Reading a minibinder's interface with a putative pre-16S rRNA nuclease

The surface covered by the binder combined a largely hydrophobic helical face, edged with charged side chains, and a neighboring loop and strand. It belonged to a bacterial putative pre-16S rRNA nuclease, and the binder was a 67-residue minibinder with two helices. All structures and binding outcomes here were computed predictions, with no affinity measurements behind them.

Target sequence: MPAYTGRVLGIDYGDTRTGLAISDVTGFLASGIGTIEAAGDRALIRKIKEEIEARGVGLVVVGDPINMNGTRGPRSEKARAFAEKLHAATGLPVVLEDERCTTMSAHAILDETDTRRKKRKAVIDTLSAQIILQNFLDRIKRQ

Starting binder: DDEEKEVFSIAIYLMNRMIESFEEELREYREKSSSSSSSSDEYFAEVFSAFAEAFSSNLKLLKEFLQ

The two are predicted to dock like this:
């Protein structure tokens, strides 16, 4: 676990929508802070850097959607590549949180194009980031 | 609606986790206050503030989902 100071930012990375969560200053609770829609990683990272500066973030946690059998699928490969880009762009430690160990998953299948469902998908992605970050905070507290 | 059931389940899970984490921090606060006075009160205020913010944020997300 890398050394850090400041708040922890949790990220549920996605090609279209990326959910964000933030820890409190003492590092025991995660809360959702929204969802970013960006065309490509460069635009996404720029917006994330704004949040990092505004909130005093010292550590970033990116969810790793590894397959249940332990292999890395396309989603895990993309999340890992994104985490590397984010570290290079921010200079902050970026860690991956194994999503197989969560007791709750927020990713529901939302296949609808309904405008109401688009807003609901954003809430679900925000909650997913909150779960990822909370599981990380709980795990490091036990260590 | 299946989406609503899933979101409510997630929100309840997160609220329970917030309560559990808050209770654990309160136990740690009591241990710290037996060895310190003024810094323990500031720690408790931060813990309570964090709980209030996280809980309010979760309720706001539920309100947004239902609209």
């Amino acid at each position: 676990m890398p050394a850090y100071t400041g708040r922890v930012l949790g990220i549920d990375y996605g090609d279209t929508r990326t959910g964000l969560a933030i820890s409190d200053v003492t590092g025991f609770l995660a809360s959702g802070i929204g969802t970013i829609e960006a065309a490509g990683d460069r635009a996404l990272i720029r917006k994330i850097k704004e949040e990092i500066e505004a909130r005093g973030v010292g550590l970033v946690v990116v969810g790793d959607p590894i397959n249940m059998n332990g292999t890395r699928g396309p989603r895990s490969e993309k999340a890992r590549a994104f985490a590397e880009k984010l570290h290079a762009a921010t200079g902050l430690p970026v860690v991956l949180e194994d999503e197989r160990c969560t007791t709750m998953s927020a990713h529901a299948i939302l296949d609808e194009t309904d405008t109401r469902r688009k807003k609901r998908k954003a809430v679900i992605d925000t909650l997913s980031a909150q779960i990822i970050l909370q599981n990380f905070l709980d795990r490091i507290k036990r260590q | 609606d299946d989406e609503e059931k899933e979101v409510f389940s997630i929100a309840i899970y997160l609220m329970n986790r917030m309560i559990e984490s808050f209770e654990e921090e309160l136990r740690e606060y009591r241990e710290k206050s037996s060895s310190s006075s003024s810094s323990s009160d500031e720690y408790f205020a931060e813990v309570f503030s964090a709980f209030a913010e996280a809980f309010s944020s979760n309720l706001k997300l539920l309100k947004e989902f239902l609209q």

At the start, the binder's first helix ran from target R120 across L127 and I131 to F28 and L29. Its second helix returned past that loop toward target V123. Mutations below always refer to the binder, and each candidate was built on, and compared with, the best design so far.

The first candidate carried E25W, S57H and E64M, and its predicted binding deteriorated. Binder E25 had packed on target F28 and formed a salt bridge with K141, while binder S57 had hydrogen-bonded to the backbone of target G32. Tryptophan could not keep that salt bridge, and histidine may have fitted poorly against the strand, but no reliable pose emerged to show either.

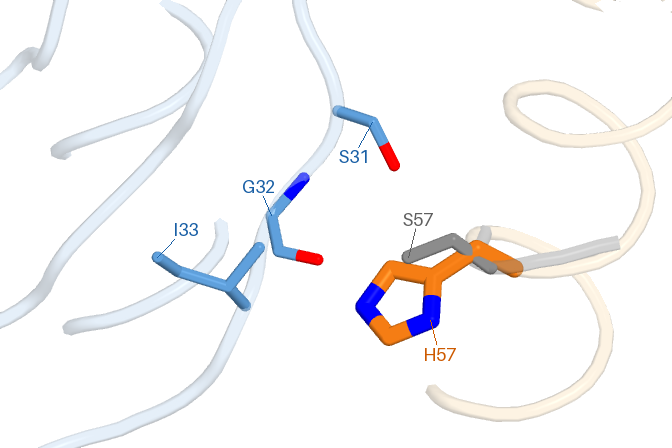
S57H beside target S31, G32 and I33, with the old side chain gray, the new one orange and target residues blue. Only one of the repeated predictions is pictured each time, with dashes for its possible hydrogen bonds; only those that persist from model to model count as bonds in the text.

E3D, E28L and E46S appeared to have no real effect on predicted binding. The shorter acid at binder position 3 traded its salt bridge with target R120 for one with R117, which suggested that this basic edge offered alternative partners. The other two positions had only grazed the target. The starting design stayed in place.

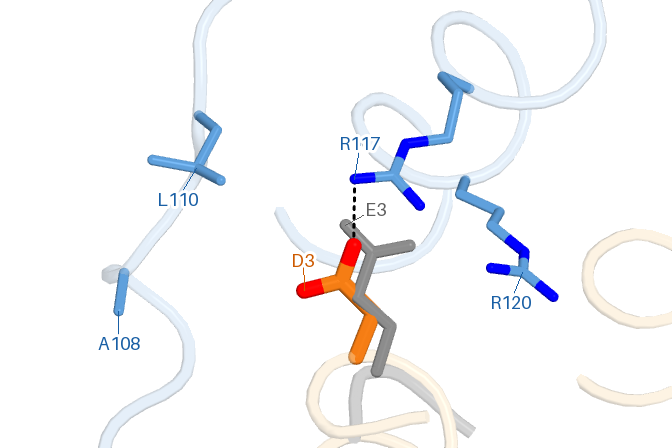
E3D with target A108, L110, R117 and R120.

The E3D, L14Q and L61K variant, modelled with the target, was seemingly a far weaker binder and had no dependable pose. Binder L14 had rested on target Q130 and I131, and binder L61 on target V123, T126 and L127. Since E3D had been in a neutral candidate, the likelier problem was putting an amide and a charge where leucines had covered hydrophobic surface.

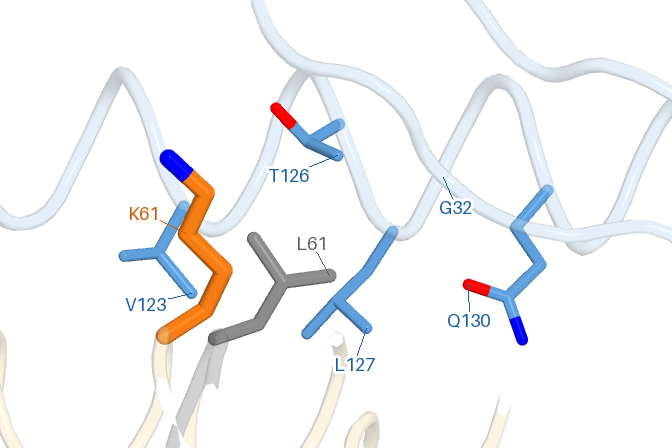
L61K with target G32, V123, T126, L127 and Q130.

With Y13T, E25L and E46D, predicted binding declined, and the complex could not be placed with confidence. Binder Y13 had packed on target M104 and hydrogen-bonded to T103, a reach that threonine probably lacked. Leucine at binder position 25 also removed the charge that had paired with target K141, so the cause remained ambiguous.

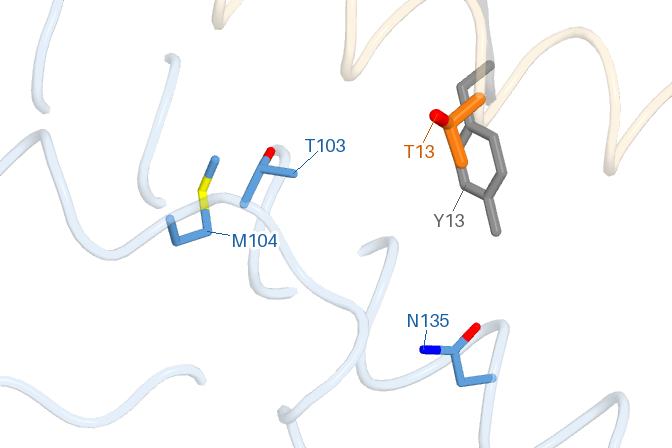
Y13T near target T103, M104 and N135.

A54I with Q67W appeared to impair binding in the prediction. Binder A54, in the second helix, had sat against target L29, where a branched isoleucine might have been too bulky. Terminal Q67 had only brushed target R116. Without a trustworthy pose, crowding remained a guess.

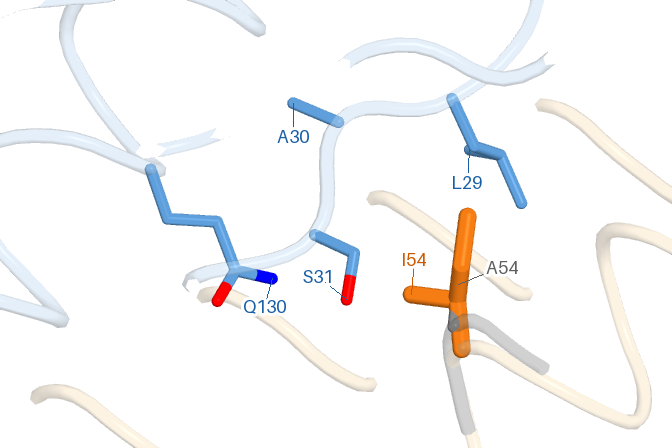
A54I beside target L29, A30, S31 and Q130.

Modelled in complex, the I10R, F65Q and Q67N variant looked like a much weaker binder and found no convincing placement. Binder I10 had packed on target A106 and L127, and binder F65 on target R120 and V123. Both became polar, and I would suspect the loss of hydrophobic cover more than the change at the binder's tip.

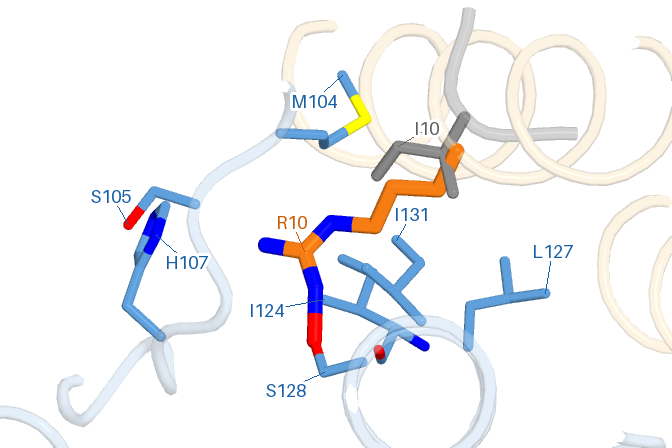
I10R among target M104, S105, H107, I124, L127, S128 and I131.

For L14V, E28Y and S57G, predicted binding deteriorated sharply, leaving the pose uncertain. Valine may have been too short to replace binder L14 against target Q130 and I131. Glycine removed the hydroxyl of binder S57 near target G32 and could also have loosened the second helix. Binder E28 had contributed little contact.

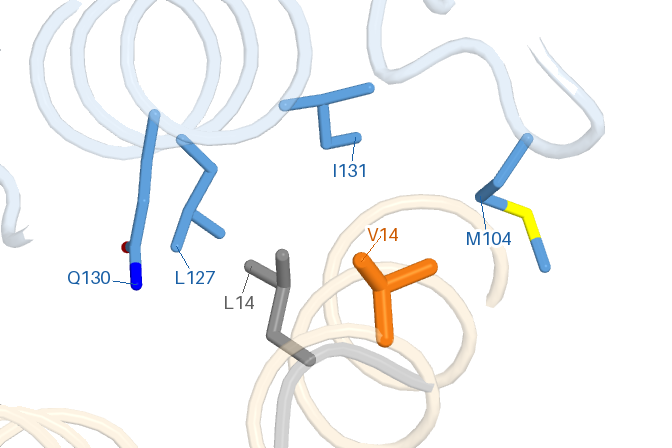
L14V, laid onto the earlier design's pose, with target M104, L127, Q130 and I131.

E3D with A54S seemed to leave predicted binding unchanged, and neither was kept. Binder D3 again paired with target R117. Binder S54 preserved the packing on target L29 and added a hydrogen bond to the A30 backbone. A small polar residue evidently fitted here, although the extra bond brought no net gain in this pairing.

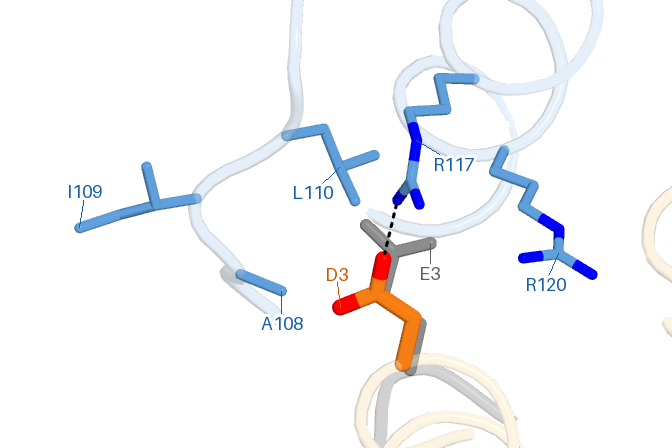
E3D with target A108, I109, L110, R117 and R120.

The modelled E6D and L61Y variant was seemingly no different as a binder, so it too was left behind. Binder D6 picked up target I109. Binder Y61 kept target T126 but exchanged V123 and L127 for G32, I33 and G34, hydrogen-bonding to the backbone of the latter two. Tyrosine apparently could compensate for the leucine's lost contacts by reaching a different patch.

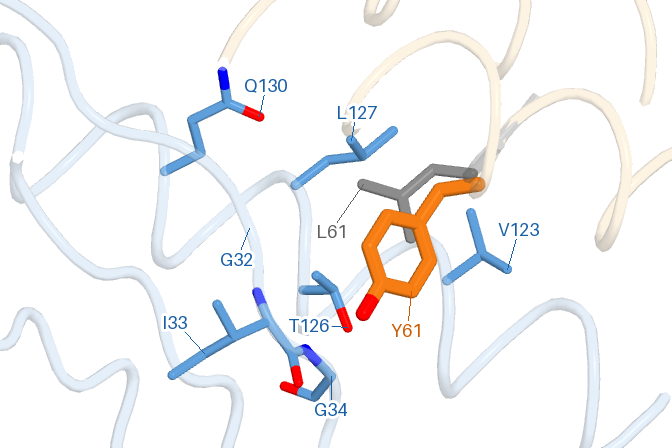
L61Y with target G32, I33, G34, V123, T126, L127 and Q130.

With M18L and Q67W, predicted binding worsened and no credible pose remained. Binder M18 had packed on target L29, and leucine's branching might have suited that spot less well. However, Q67W had now appeared in two weaker candidates and could have contributed to both.

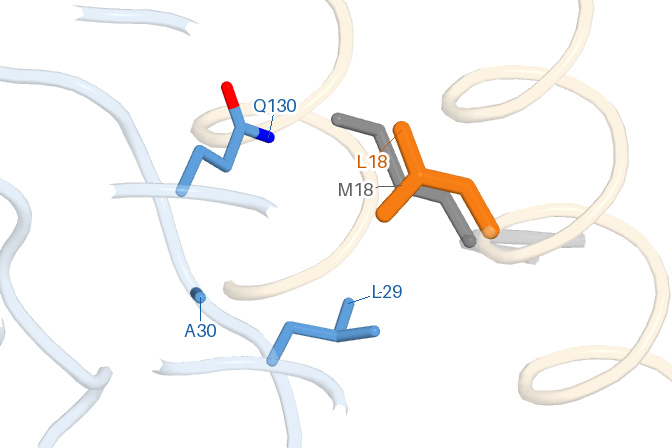
M18L near target L29, A30 and Q130.

F51Y, S57E and F65Y appeared to impair predicted binding severely. Binder F51 had packed on target L29, and binder F65 on target R120 and V123. Each gained a hydroxyl that could be costly to bury, while glutamate put a charge where binder S57 had met the target backbone. The modelled placement was too uncertain to separate these explanations.

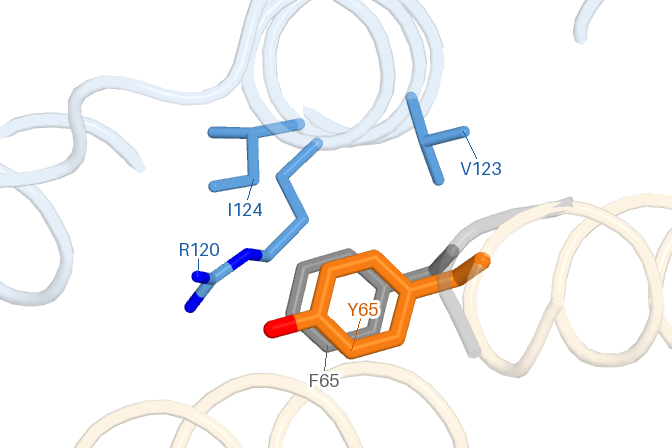
F65Y beside target R120, V123 and I124.

The I10M and E25R variant was, in the model, a far stronger binder, and became the best design so far. Binder M10 kept target L127 and exchanged A106 for M104, S128 and I131, suggesting that a long, flexible hydrophobic chain filled this area better. Binder R25 stayed on target F28 without the K141 salt bridge. Binder Y13 gained packing on target I131 and a hydrogen bond to N135, while binder S21, V47 and A50 left target F28. Neither mutation was tested alone.

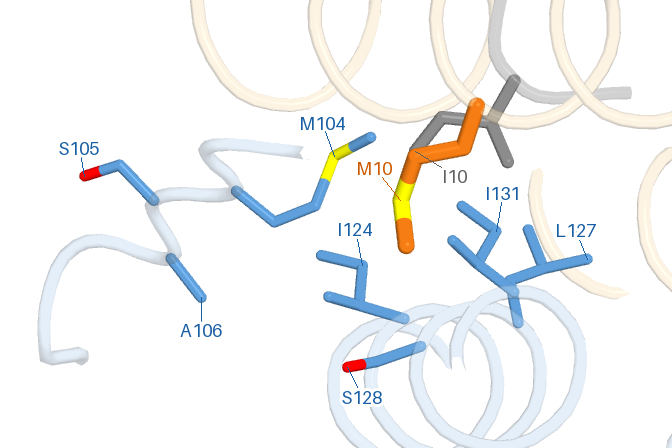
I10M among target M104, S105, A106, I124, L127, S128 and I131.

For S57T, E64Y and Q67Y, predicted binding fell relative to that new design. Binder T57 only skimmed target G32. Binder Y64 packed on target K119 and V123, and position 67 moved its backbone hydrogen bond from target R116 to K119. Meanwhile binder M10 lost target M104 and binder F65 lost target I124, so the peripheral gains may have cost more useful packing.

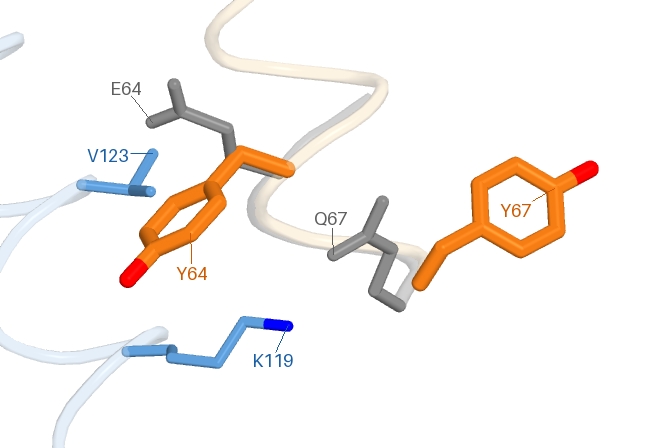
E64Y and Q67Y with target K119 and V123.

V7Y with A50K appeared to weaken predicted binding greatly, and no reliable pose was found. Binder V7 had packed on target I124, and binder A50 on target D24. Lysine near an aspartate might sound attractive, but both replacements were much larger and may have held the helices away from the surface.

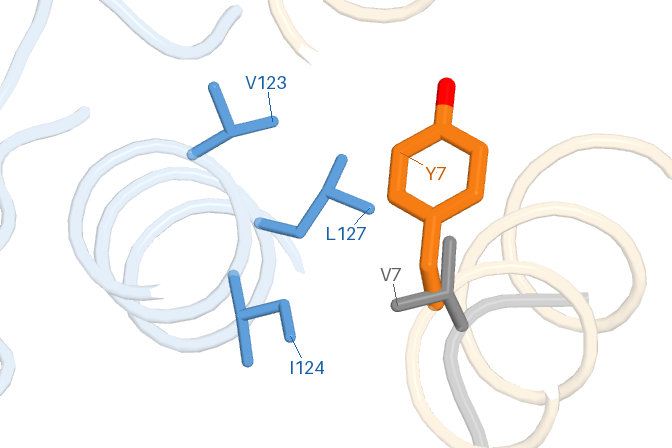
V7Y beside target V123, I124 and L127.

The E6M, R17K and N58T variant, modelled with the target, was seemingly a stronger binder, and all three mutations were carried forward. Binder E6 had made only glancing contact, whereas M6 packed on target A106, H107 and I124, plausibly extending the hydrophobic interface. Binder K17 kept the salt bridge to target D138 and packed on Q134, giving up arginine's hydrogen bond to N135. Binder T58 preserved a hydrogen bond to target Q130.

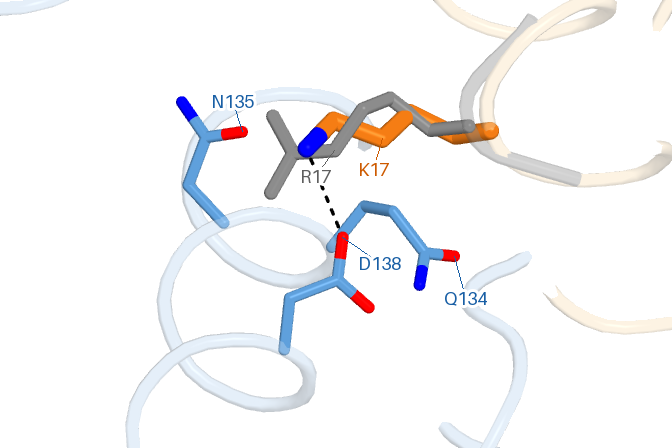
R17K with target Q134, N135 and D138.

With S9R, Y13N and R25N, predicted binding deteriorated. Binder S9 had touched target M104, and binder Y13 had covered target M104, I131 and N135, hydrogen-bonding to the last. Neither replacement held a steady contact. Binder N25 stayed on target F28 and removed a positive charge near K141, but any relief was apparently outweighed by those losses.

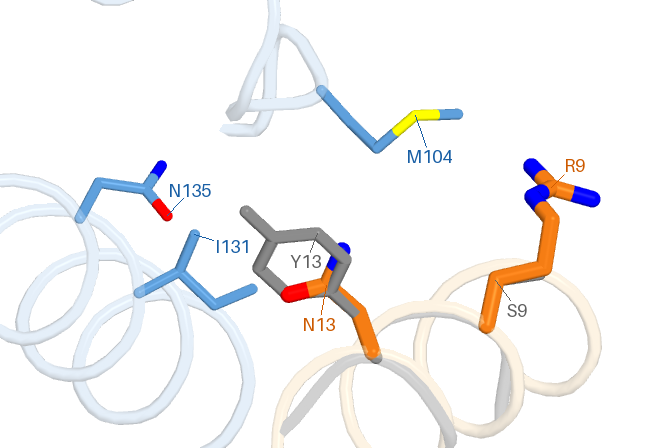
Y13N and S9R near target M104, I131 and N135.

A11V, I12A and M18A appeared to improve predicted binding, and were kept together. Binder V11 reached target L127, where alanine had made no lasting contact, while position 12 stayed off the interface. Binder A18 still packed on target L29, now joined by binder S21, and binder R25 gained a hydrogen bond to target T26. Shrinking position 18 may have let the helix settle closer to that loop.

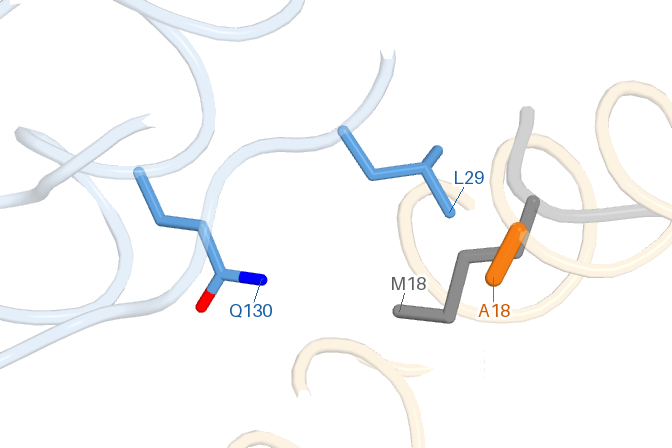
M18A beside target L29 and Q130.

The modelled E4Y, R25V and E53N variant was seemingly a weaker binder. Binder Y4 packed on and hydrogen-bonded to target R120, but binder D1 lost its salt bridge there. Binder V25 kept target F28 without the T26 hydrogen bond, and binder N53 lost both the salt bridge to target R7 and the backbone hydrogen bond to S31. New packing apparently did not repay those polar losses.

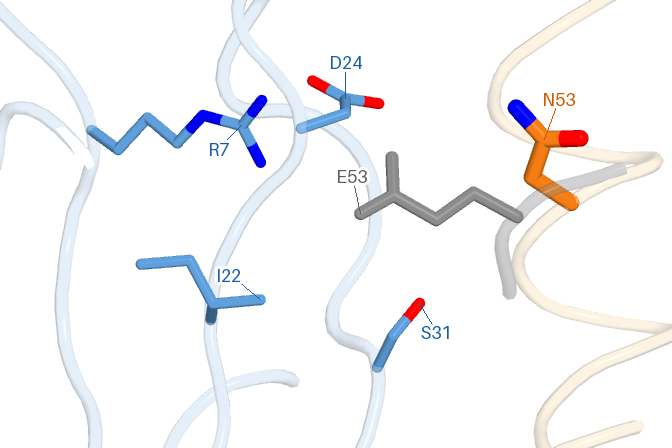
E53N with target R7, I22, D24 and S31.

The best design overall therefore carried E6M, I10M, A11V, I12A, R17K, M18A, E25R and N58T. It had a confidently modelled interface and was predicted to bind far better than the start.

Final binder: DDEEKMVFSMVAYLMNKAIESFEERLREYREKSSSSSSSSDEYFAEVFSAFAEAFSSTLKLLKEFLQ

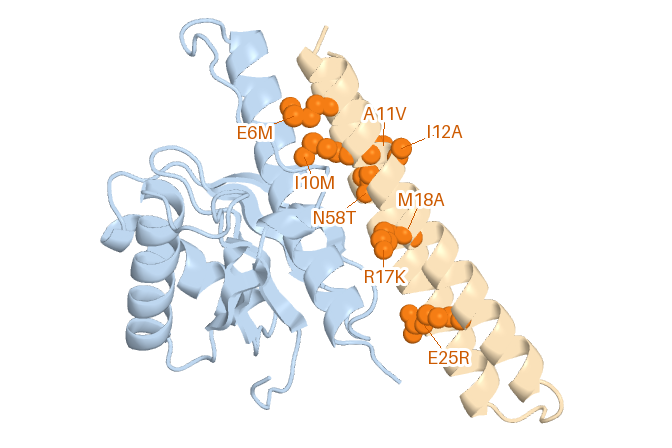
The final complex, with the target pale blue, the binder pale orange and side chains that differ from the start as orange spheres.

Taken together, the predictions favored continuous hydrophobic cover over target M104, A106, V123, I124, L127 and I131. Binder M6, V7, M10, V11, L14, L61 and F65 supplied it, with tyrosine a tolerated alternative at 61. They also favored binder Y13, whose ring could pack while its hydroxyl reached target N135, and small residues at binder 18 and 54 against target L29.

Around that core, the favored designs had acids at binder 1 and 3 for target R120, an acid at binder 53 for target R7, and a base at binder 17 for target D138. Binder R25, S57 and T58 offered hydrogen bonds to target T26, S31 and Q130, respectively. The predictions argued against charges or amides in the hydrophobic core, shortening binder 13 or 14, adding bulk at binder 7, 50 or 54, and chasing edge contacts with extra aromatics. Because mutations always came in groups, these preferences were inferences from combinations.